# Designing a nanobody against an Oscillospiraceae phosphoribosyltransferase domain-containing protein

The target is a phosphoribosyltransferase domain-containing protein from Oscillospiraceae.

Target sequence: MMHPEWSFLADLFFPPCCPFCGKVIRHGEETCPSCADLQPKLMKKALPLKNGGAPFCYAIYVYQGRVRDAILRMKFADEPSVAPFFGRKLAQQLPTEVQPDVVTAVPMSRLHKRKRGYNQSERIARAAAAELGLPYRTLLYKAKKNRTQHRLSAVERFRNVQGVFAAKPAAKQKRILLIDDIATTGATLAECTRVLLREGAQSVLCAAVALAPEPDR

Starting nanobody, numbered sequentially rather than by an antibody scheme: QVQLVESGGGLVQAGDSLTLSCAASGRTDTLKAMGWFRQHPGKEREFVASINRLTGKTYYADSVKGRFTISRDDVKNMVYLQMNSLKPEDTAVYYCAARRSGAESDSPSRYDYWGQGTQVTVSS

Predicted starting complex, target first:
């Protein structure tokens, strides 16, 4: 446990900030008072899979307003507290009967990780794993793309997620909690789920911080 | 919200055993861990034991290891503390506590819900 004096001094130079609006908050608070009304609520979204069957994706926010702004700030390296906050909130909202063995994240390409320096979904997933008392493992990676890739329409982008991901053998016989930051169409989560199940995972449950609203909103 | 109700406290002699029970009610579906704290007269609450409801992993304060056992019944939303080889220094008010996190913590500030406490008195 750190000495109180050192915590106070660290706060003077690196004060805790509200994950939603960025305002400085008191040590020990999670949000500023004006953002306290943004409470997580557990939601389910069906995922698109072949043969019409789809697993569920849990989520805790709608991707709009200050939630959207927080997620956008999370994608920049200067906001280190946002991903851990979302990971804790996601973990706290999951029902206790959801009993995974391991938590993993949707992967980022090696090139994007070198440019950005981090995978935000990994940061969320690591925080969620810690909050649940579960291990985090990297179980997915992006495979190299075919060099014959052409310009892609919206339909072709959905199809193009097939074959993009591969699973590691450590996924075998595991009950997996798979985490991403935003679920839109669910195509990425569905493909990652398919790949993990093909590798022999016992089950895959998906969760995201936010659901994107319908397109006409 | 969540209510926690302790039972099973009382007066016992040194060397005796006693089982405490904690019943959880209300919105218990998100509780990831439950545990026990105790408060000696004039002192702050101290950690006794906890259990992660997802994994079944248990954690104990050094002062009670080997003598106390925490267990659960998730169907009844019950947590138990079996206390064996009781000593006079185990005399305290015992509190049930619960949290929405499964992470190990011995800090009272990390627990979201608390019972009202049950007295355990161990006479020499």
């Amino acid at each position: 446990m750190m000495h109180p004096e050192w915590s106070f001094l660290a706060d003077l130079f690196f004060p805790p900030c509200c994950p939603f609006c960025g305002k400085v908050i008191r040590h020990g608070e999670e949000t500023c008072p004006s953002c306290a009304d943004l409470q997580p609520k557990l939601m389910k979204k069906a995922l698109p899979l072949k043969n019409g069957g789809a697993p569920f994706c849990y989520a805790i926010y709608v991707y709009q307003g200050r939630v959207r702004d927080a997620i956008l700030r999370m994608k920049f390296a200067d906001e280190p507290s946002v991903a851990p906050f979302f990971g804790r909130k996601l973990a706290q909202q999951l029902p206790t009967e959801v009993q995974p063995d391991v938590v993993t994240a949707v992967p980022m390409s090696r090139l994007h990780k070198r440019k950005r320096g981090y995978n935000q979904s990994e940061r969320i997933a690591r925080a969620a794993a810690a909050e649940l008392g579960l291990p985090y493992r990297t179980l997915l990676y992006k495979a190299k793309k075919n060099r014959t890739q052409h310009r892609l329409s919206a339909v072709e982008r959905f199809r193009n997620v097939q074959g993009v991901f591969a699973a590691k053998p450590a996924a075998k016989q595991k009950r997996i909690l798979l985490i991403d930051d935003i679920a839109t169409t669910g195509a990425t989560l569905a493909e990652c789920t398919r790949v993990l199940l093909r590798e022999g995972a016992q089950s895959v449950l998906c969760a995201a911080v936010a659901l994107a609203p319908e397109p006409d909103r | 919200q969540v209510q926690l109700v302790e039972s099973g406290g009382g007066l016992v002699q040194a060397g005796d055993s006693l089982t405490l029970s904690c019943a959880a009610s209300g919105r218990t579906d998100t509780l990831k861990a439950m545990g026990w704290f105790r408060q000696h007269p004039g002192k702050e609450r101290e950690f006794v034991a906890s259990i992660n409801r997802l994994t079944g992993k248990t954690y104990y304060a050094d002062s009670v290891k080997g003598r106390f056992t925490i267990s659960r019944d998730d169907v009844k939303n019950m947590v138990y503390l079996q206390m064996n080889s009781l000593k006079p220094e185990d005399t305290a008010v015992y509190y049930c506590a619960a949290r929405r996190s499964g992470a190990e913590s011995d800090s009272p500030s990390r627990y979201d819900y608390w019972g009202q406490g049950t007295q355990v008195t161990v006479s020499s």

All structures and mutation effects described here are computed predictions, not measurements.

## D29→S and T55→Y

In the binder's CDR1, D29 makes backbone hydrogen bonds with target T96, while T55 in CDR2 only grazes target G133 and L134. How do a serine and a tyrosine fare in their place?

Prediction: The pair is predicted to be severely damaging, and the starting design remains the baseline. No reliable binding pose emerges. Aspartate may help shape CDR1, or tyrosine may crowd the edge of the site, but neither effect is isolated.

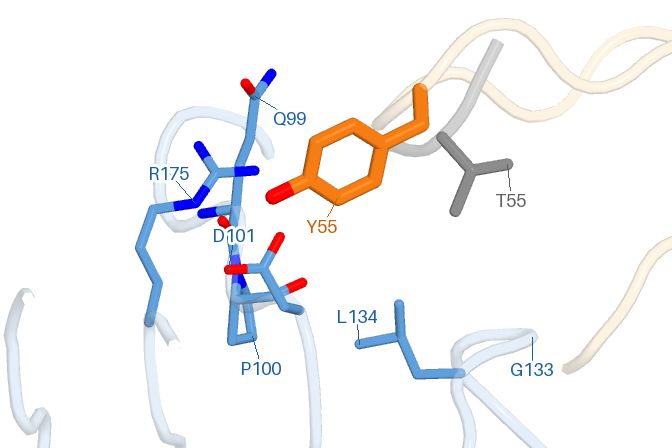
T55→Y overlaid on the baseline pose near target Q99, P100, G133 and L134, with the old side chain gray, the new one orange and target residues blue. Throughout, dashed lines are the polar contacts of just the one model drawn; the text goes by what most predictions agree on, which may be fewer bonds.

## T30→Q and M34→F

Binder T30 lightly brushes target Q92, Q93, L94 and T96. M34, also in CDR1, has no consistent target contact. What follows from a longer polar side chain at 30 and an aromatic one at 34?

Prediction: This candidate is predicted to be advantageous and becomes the baseline. Binder Q30 rests against target Q93, at the end of a helix, and hydrogen-bonds to both its backbone and its side chain. Glutamine's reach probably brings its amide to partners that threonine cannot engage. Binder F34 makes no steady contact, though it could contribute indirectly.

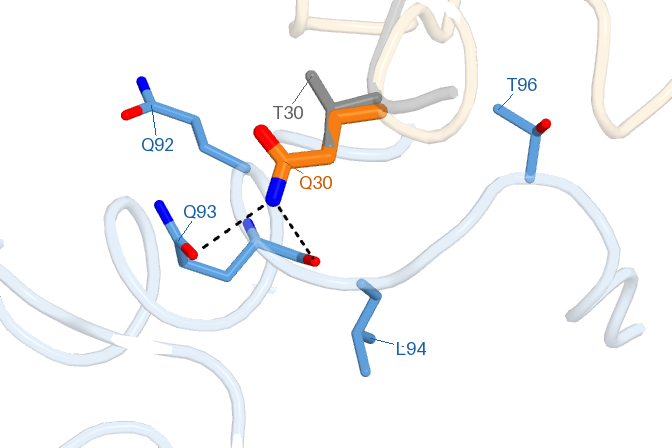
T30→Q beside target Q92, Q93, L94 and T96.

## T28→S and L54→F

Binder T28 has only a glancing contact with target T96, whereas L54 in CDR2 lies against target T96 and L132. What happens when the first shrinks and the second becomes aromatic?

Prediction: Together they are predicted to be highly damaging, so the baseline stands. Binder S28 still skims target T96, and F54 spreads across target T96, V98, Q99 and L132. These contacts do not explain the loss. The rigid ring may fit awkwardly despite touching more residues.

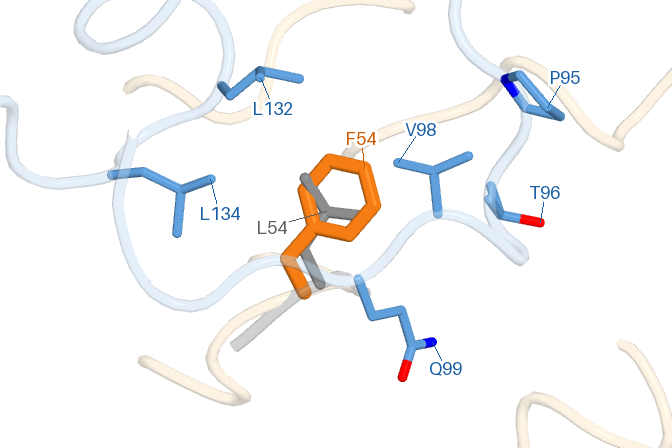
L54→F among target T96, V98, Q99 and L132.

## K32→L and R100→S

Binder K32 hydrogen-bonds to the backbone of target A91, Q92 and L94 and leans on target L132. In CDR3, R100 lies against target Q92. What is the effect of making both positions neutral?

Prediction: The change is predicted to be severely damaging and is dropped. The nanobody can no longer be placed with confidence. Lysine's ammonium group probably caps the carbonyls exposed at the end of the target helix, which leucine cannot do. Losing the arginine may add to the cost.

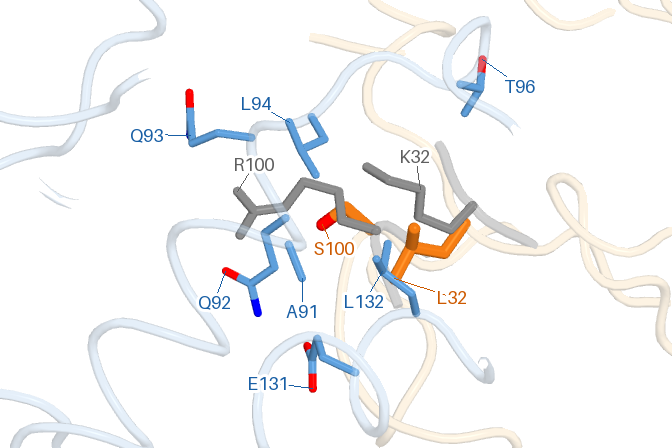
K32→L and R100→S overlaid on the baseline pose near target A91, Q92, L94 and L132.

## L54→I and S105→T

Binder L54 contacts target T96 and L132, while S105 in CDR3 has no lasting target partner. How does the design respond to two conservative mutations?

Prediction: They are predicted to be advantageous, and both enter the baseline. Binder I54 keeps the contact with target L132 and trades T96 for Q99 and L134. Branching closer to the backbone may suit the hydrophobic surface of those two leucines. Binder T105 gains no steady contact, but a share in the improvement cannot be excluded.

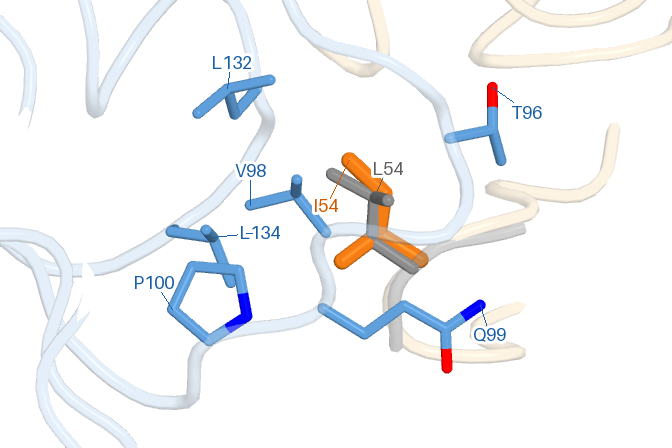
L54→I beside target T96, Q99, L132 and L134.

## K32→Y and S101→P

Binder K32 bonds to the target backbone at A91, Q92 and L94. Binder S101 sits against target E131 and hydrogen-bonds to its backbone. What do tyrosine and proline do here?

Prediction: This combination is predicted to be strongly damaging, leaving the baseline unchanged. It yields no dependable pose. Tyrosine's hydroxyl is probably a poor substitute for a charged group that donates several hydrogen bonds. Proline has neither serine's hydroxyl nor a backbone NH, and may also bend CDR3.

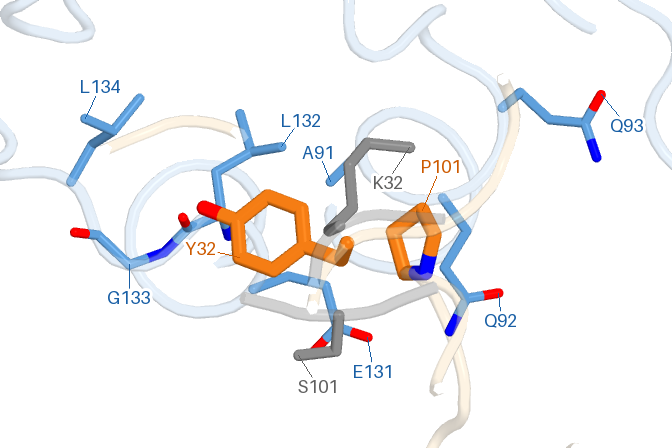
K32→Y and S101→P overlaid on the baseline pose near target A91, Q92, E131 and L132.

## A33→S and D112→E

Neither A33 in CDR1 nor D112 in CDR3 consistently touches the target. What comes of adding a hydroxyl to one and a methylene to the other?

Prediction: The candidate is predicted to be advantageous and is carried forward as the baseline. Neither new residue makes a steady target contact, so the contacts offer no explanation. An effect on loop shape is possible, since position 33 adjoins binder K32.

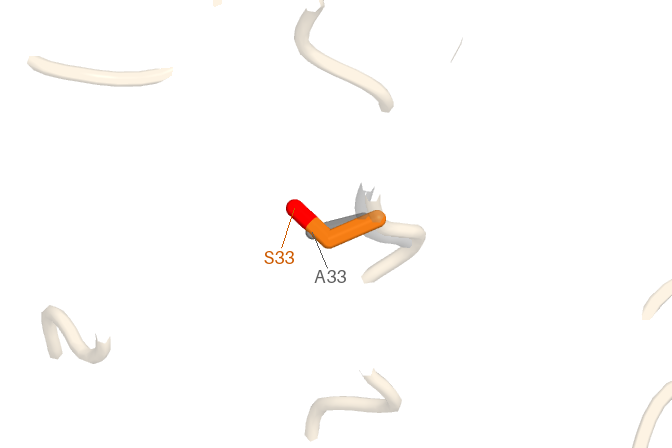
A33→S, with no target residue close enough to be drawn.

## L31→P and G102→M

Binder L31 hydrogen-bonds through its backbone to target T96, and binder G102 pairs backbone to backbone with target E131. How do proline and methionine perform at these positions?

Prediction: The two are predicted to be severely damaging, and neither is kept. The modelled complex becomes uncertain. Backbone bonds can still depend on residue identity: proline removes an NH and restricts the chain, while methionine needs room that glycine does not. Either could pull its loop out of register.

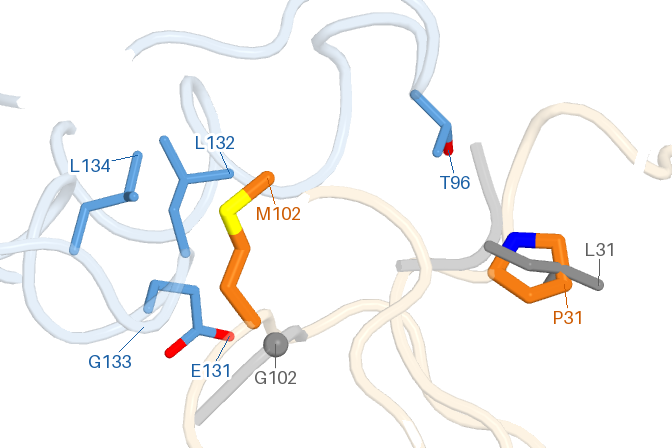
L31→P and G102→M overlaid on the baseline pose near target T96, E131 and L132.

## Q30→R and K32→R

Binder Q30 hydrogen-bonds to target Q93, and binder K32 to the target backbone on either side of it. What if both become arginine?

Prediction: The double mutation is predicted to be highly damaging, and the baseline is retained. No trustworthy pose is found, although position 32 stays positive. The broad, flat guanidinium may not fit where lysine's compact tip does. Arginine at 30 also lacks glutamine's side-chain acceptor, so either mutation could be responsible.

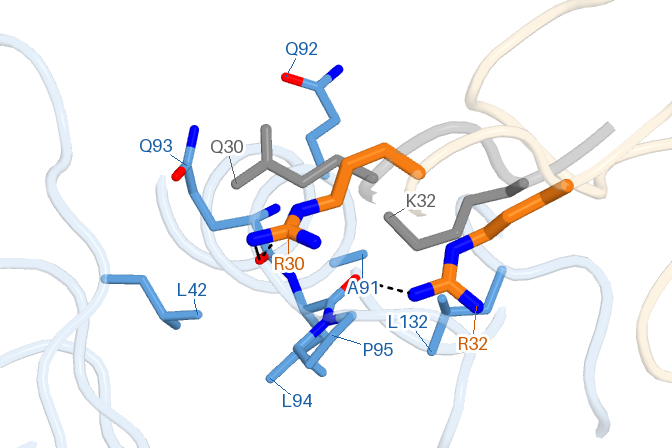
Q30→R and K32→R with target A91, Q92, Q93, L94 and L132.

## R100→Y and G102→D

In CDR3, R100 rests on target Q92 and G102 bonds to the backbone of target E131. How does the loop fare with an aromatic residue and an acidic one?

Prediction: These mutations are predicted to be strongly damaging and are not adopted. The binder has no well-defined placement. Removing a positive charge and adding a negative one near target E131 could cause repulsion. Alternatively, position 102 may have little room for any side chain, which would also fit the methionine candidate.

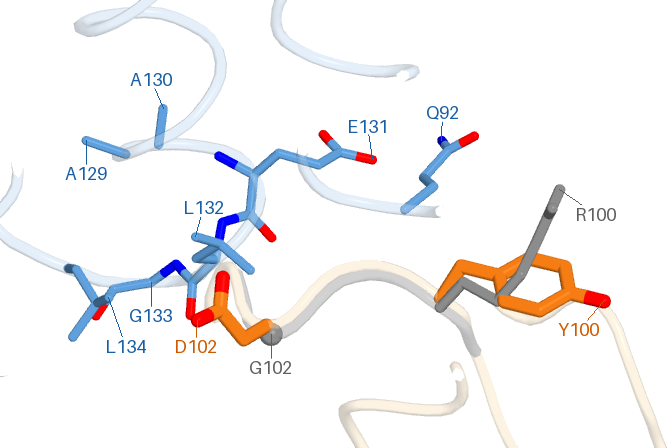
R100→Y and G102→D overlaid on the baseline pose near target Q92, A130, E131 and L132.

## R53→I and T55→I

Binder R53 lies against target T96 and makes a backbone hydrogen bond to target Q99. Binder T55 just reaches target G133 and L134. What results from placing isoleucine on both sides of binder I54?

Prediction: The pair is predicted to be damaging, so the baseline holds. Binder I53 preserves both of arginine's contacts and I55 settles against target L134, but binder I54 loses its packing with target L132. The added contact may come at the price of shifting CDR2 out of a better position.

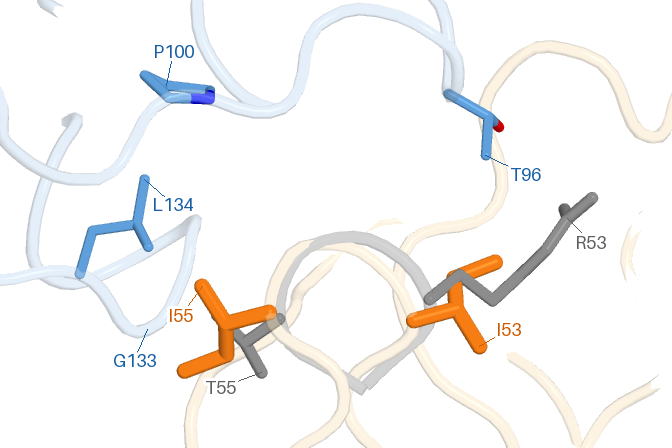
R53→I and T55→I near target T96, P100, G133 and L134.

## K32→T and T55→I

Binder K32 links the target backbone at A91, Q92 and L94 with target L132, while binder T55 grazes target G133 and L134. What happens with threonine at 32 and isoleucine at 55?

Prediction: This candidate is predicted to be severely damaging and is set aside. It gives no convincing pose. Threonine is probably too short to reach lysine's partners. Because T55→I also appears in the preceding, milder loss, K32→T is the likelier main cause.

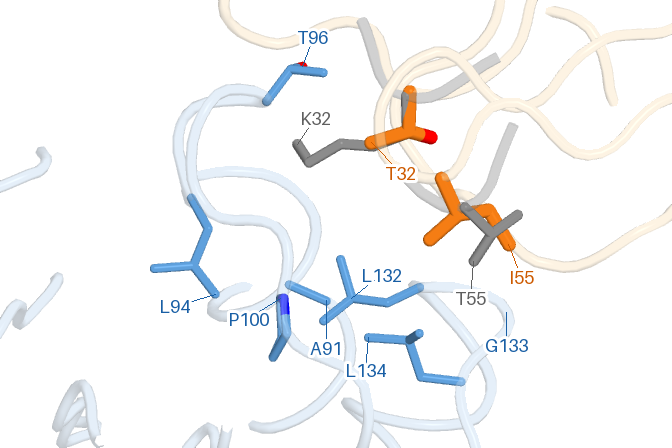
K32→T and T55→I overlaid on the baseline pose near target A91, L94, L132 and L134.

## D29→T and I54→H

Binder D29 holds target T96 through backbone hydrogen bonds, and binder I54 nestles against target Q99, L132 and L134. How do threonine and histidine compare?

Prediction: Jointly they are predicted to be highly damaging, and the baseline stays. No pose is reliable enough to read contacts from. A polar ring may suit the target's leucines poorly, and the phenylalanine candidate also argues against rings at 54. However, both candidates that replace D29 fare badly too, so the cause is unresolved.

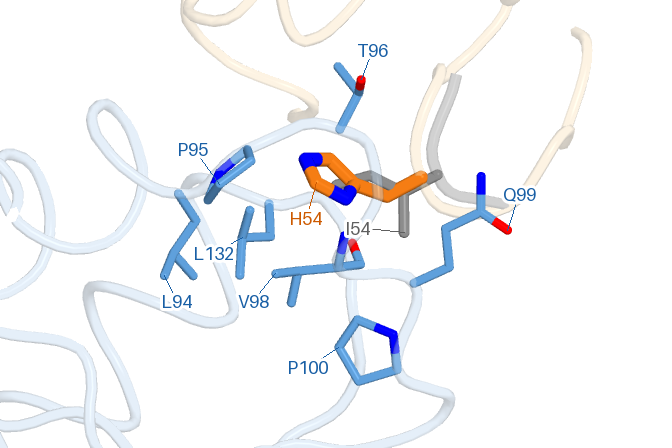
I54→H near target T96, V98, Q99 and L132.

## N52→S and I54→L

Binder N52 hydrogen-bonds to the backbone of target L132, and binder I54 touches target Q99, L132 and L134. What follows from shortening the first and returning the second to leucine?

Prediction: The change is predicted to be tolerated, about level with the baseline, which it does not replace. Binder S52 has no steady contact, and L54 again lies against target T96 and L132. The asparagine's hydrogen bond therefore appears dispensable, at least alongside leucine at 54.

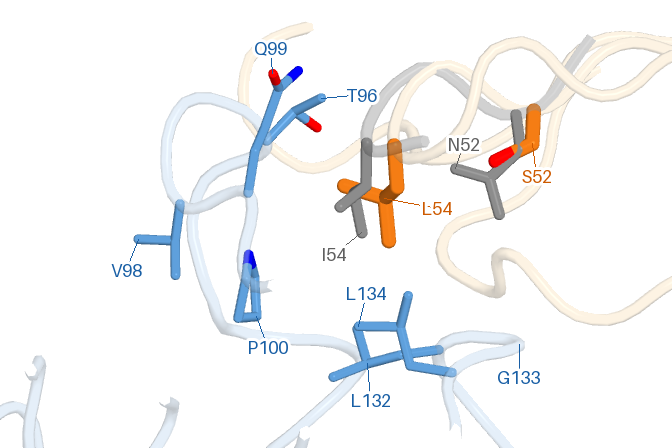
N52→S and I54→L near target T96, Q99, L132 and L134.

## The resulting design

The best design carries T30→Q, A33→S, M34→F, L54→I, S105→T and D112→E. Together they are predicted to be strongly advantageous over the start, and the interface is modelled with confidence.

Final sequence: QVQLVESGGGLVQAGDSLTLSCAASGRTDQLKSFGWFRQHPGKEREFVASINRITGKTYYADSVKGRFTISRDDVKNMVYLQMNSLKPEDTAVYYCAARRSGAETDSPSRYEYWGQGTQVTVSS

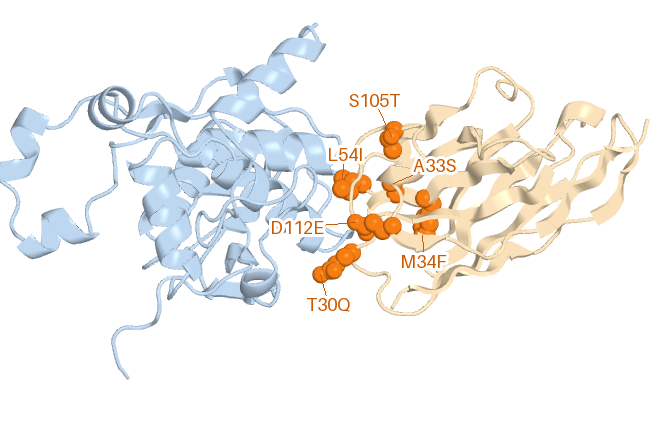
The final complex, with the target pale blue, the binder pale orange and side chains that differ from the start as orange spheres.

## What this target wants from a binder

The predictions favor hydrogen bonds to exposed target backbone around two helix ends, A91 to T96 and E131 to L132, with compact hydrophobic packing alongside. Since every candidate changes two residues, preferences at single positions are inferences.

In CDR1, they favor lysine at 32 to cap the helix and glutamine at 30 to reach target Q93, with D29 and L31 presenting their backbone to target T96. In CDR2, they favor an aliphatic residue at 54, isoleucine or leucine, against target L132, while position 52 appears more permissive. In CDR3, they favor keeping R100 against target Q92 and the small residues S101, G102 and A103 along target E131.

They argue against replacing binder K32 or D29, placing rings at 54, adding bulk at 55, introducing proline at 31 or 101, or giving position 102 a side chain. Extra contacts alone do not ensure better predicted binding.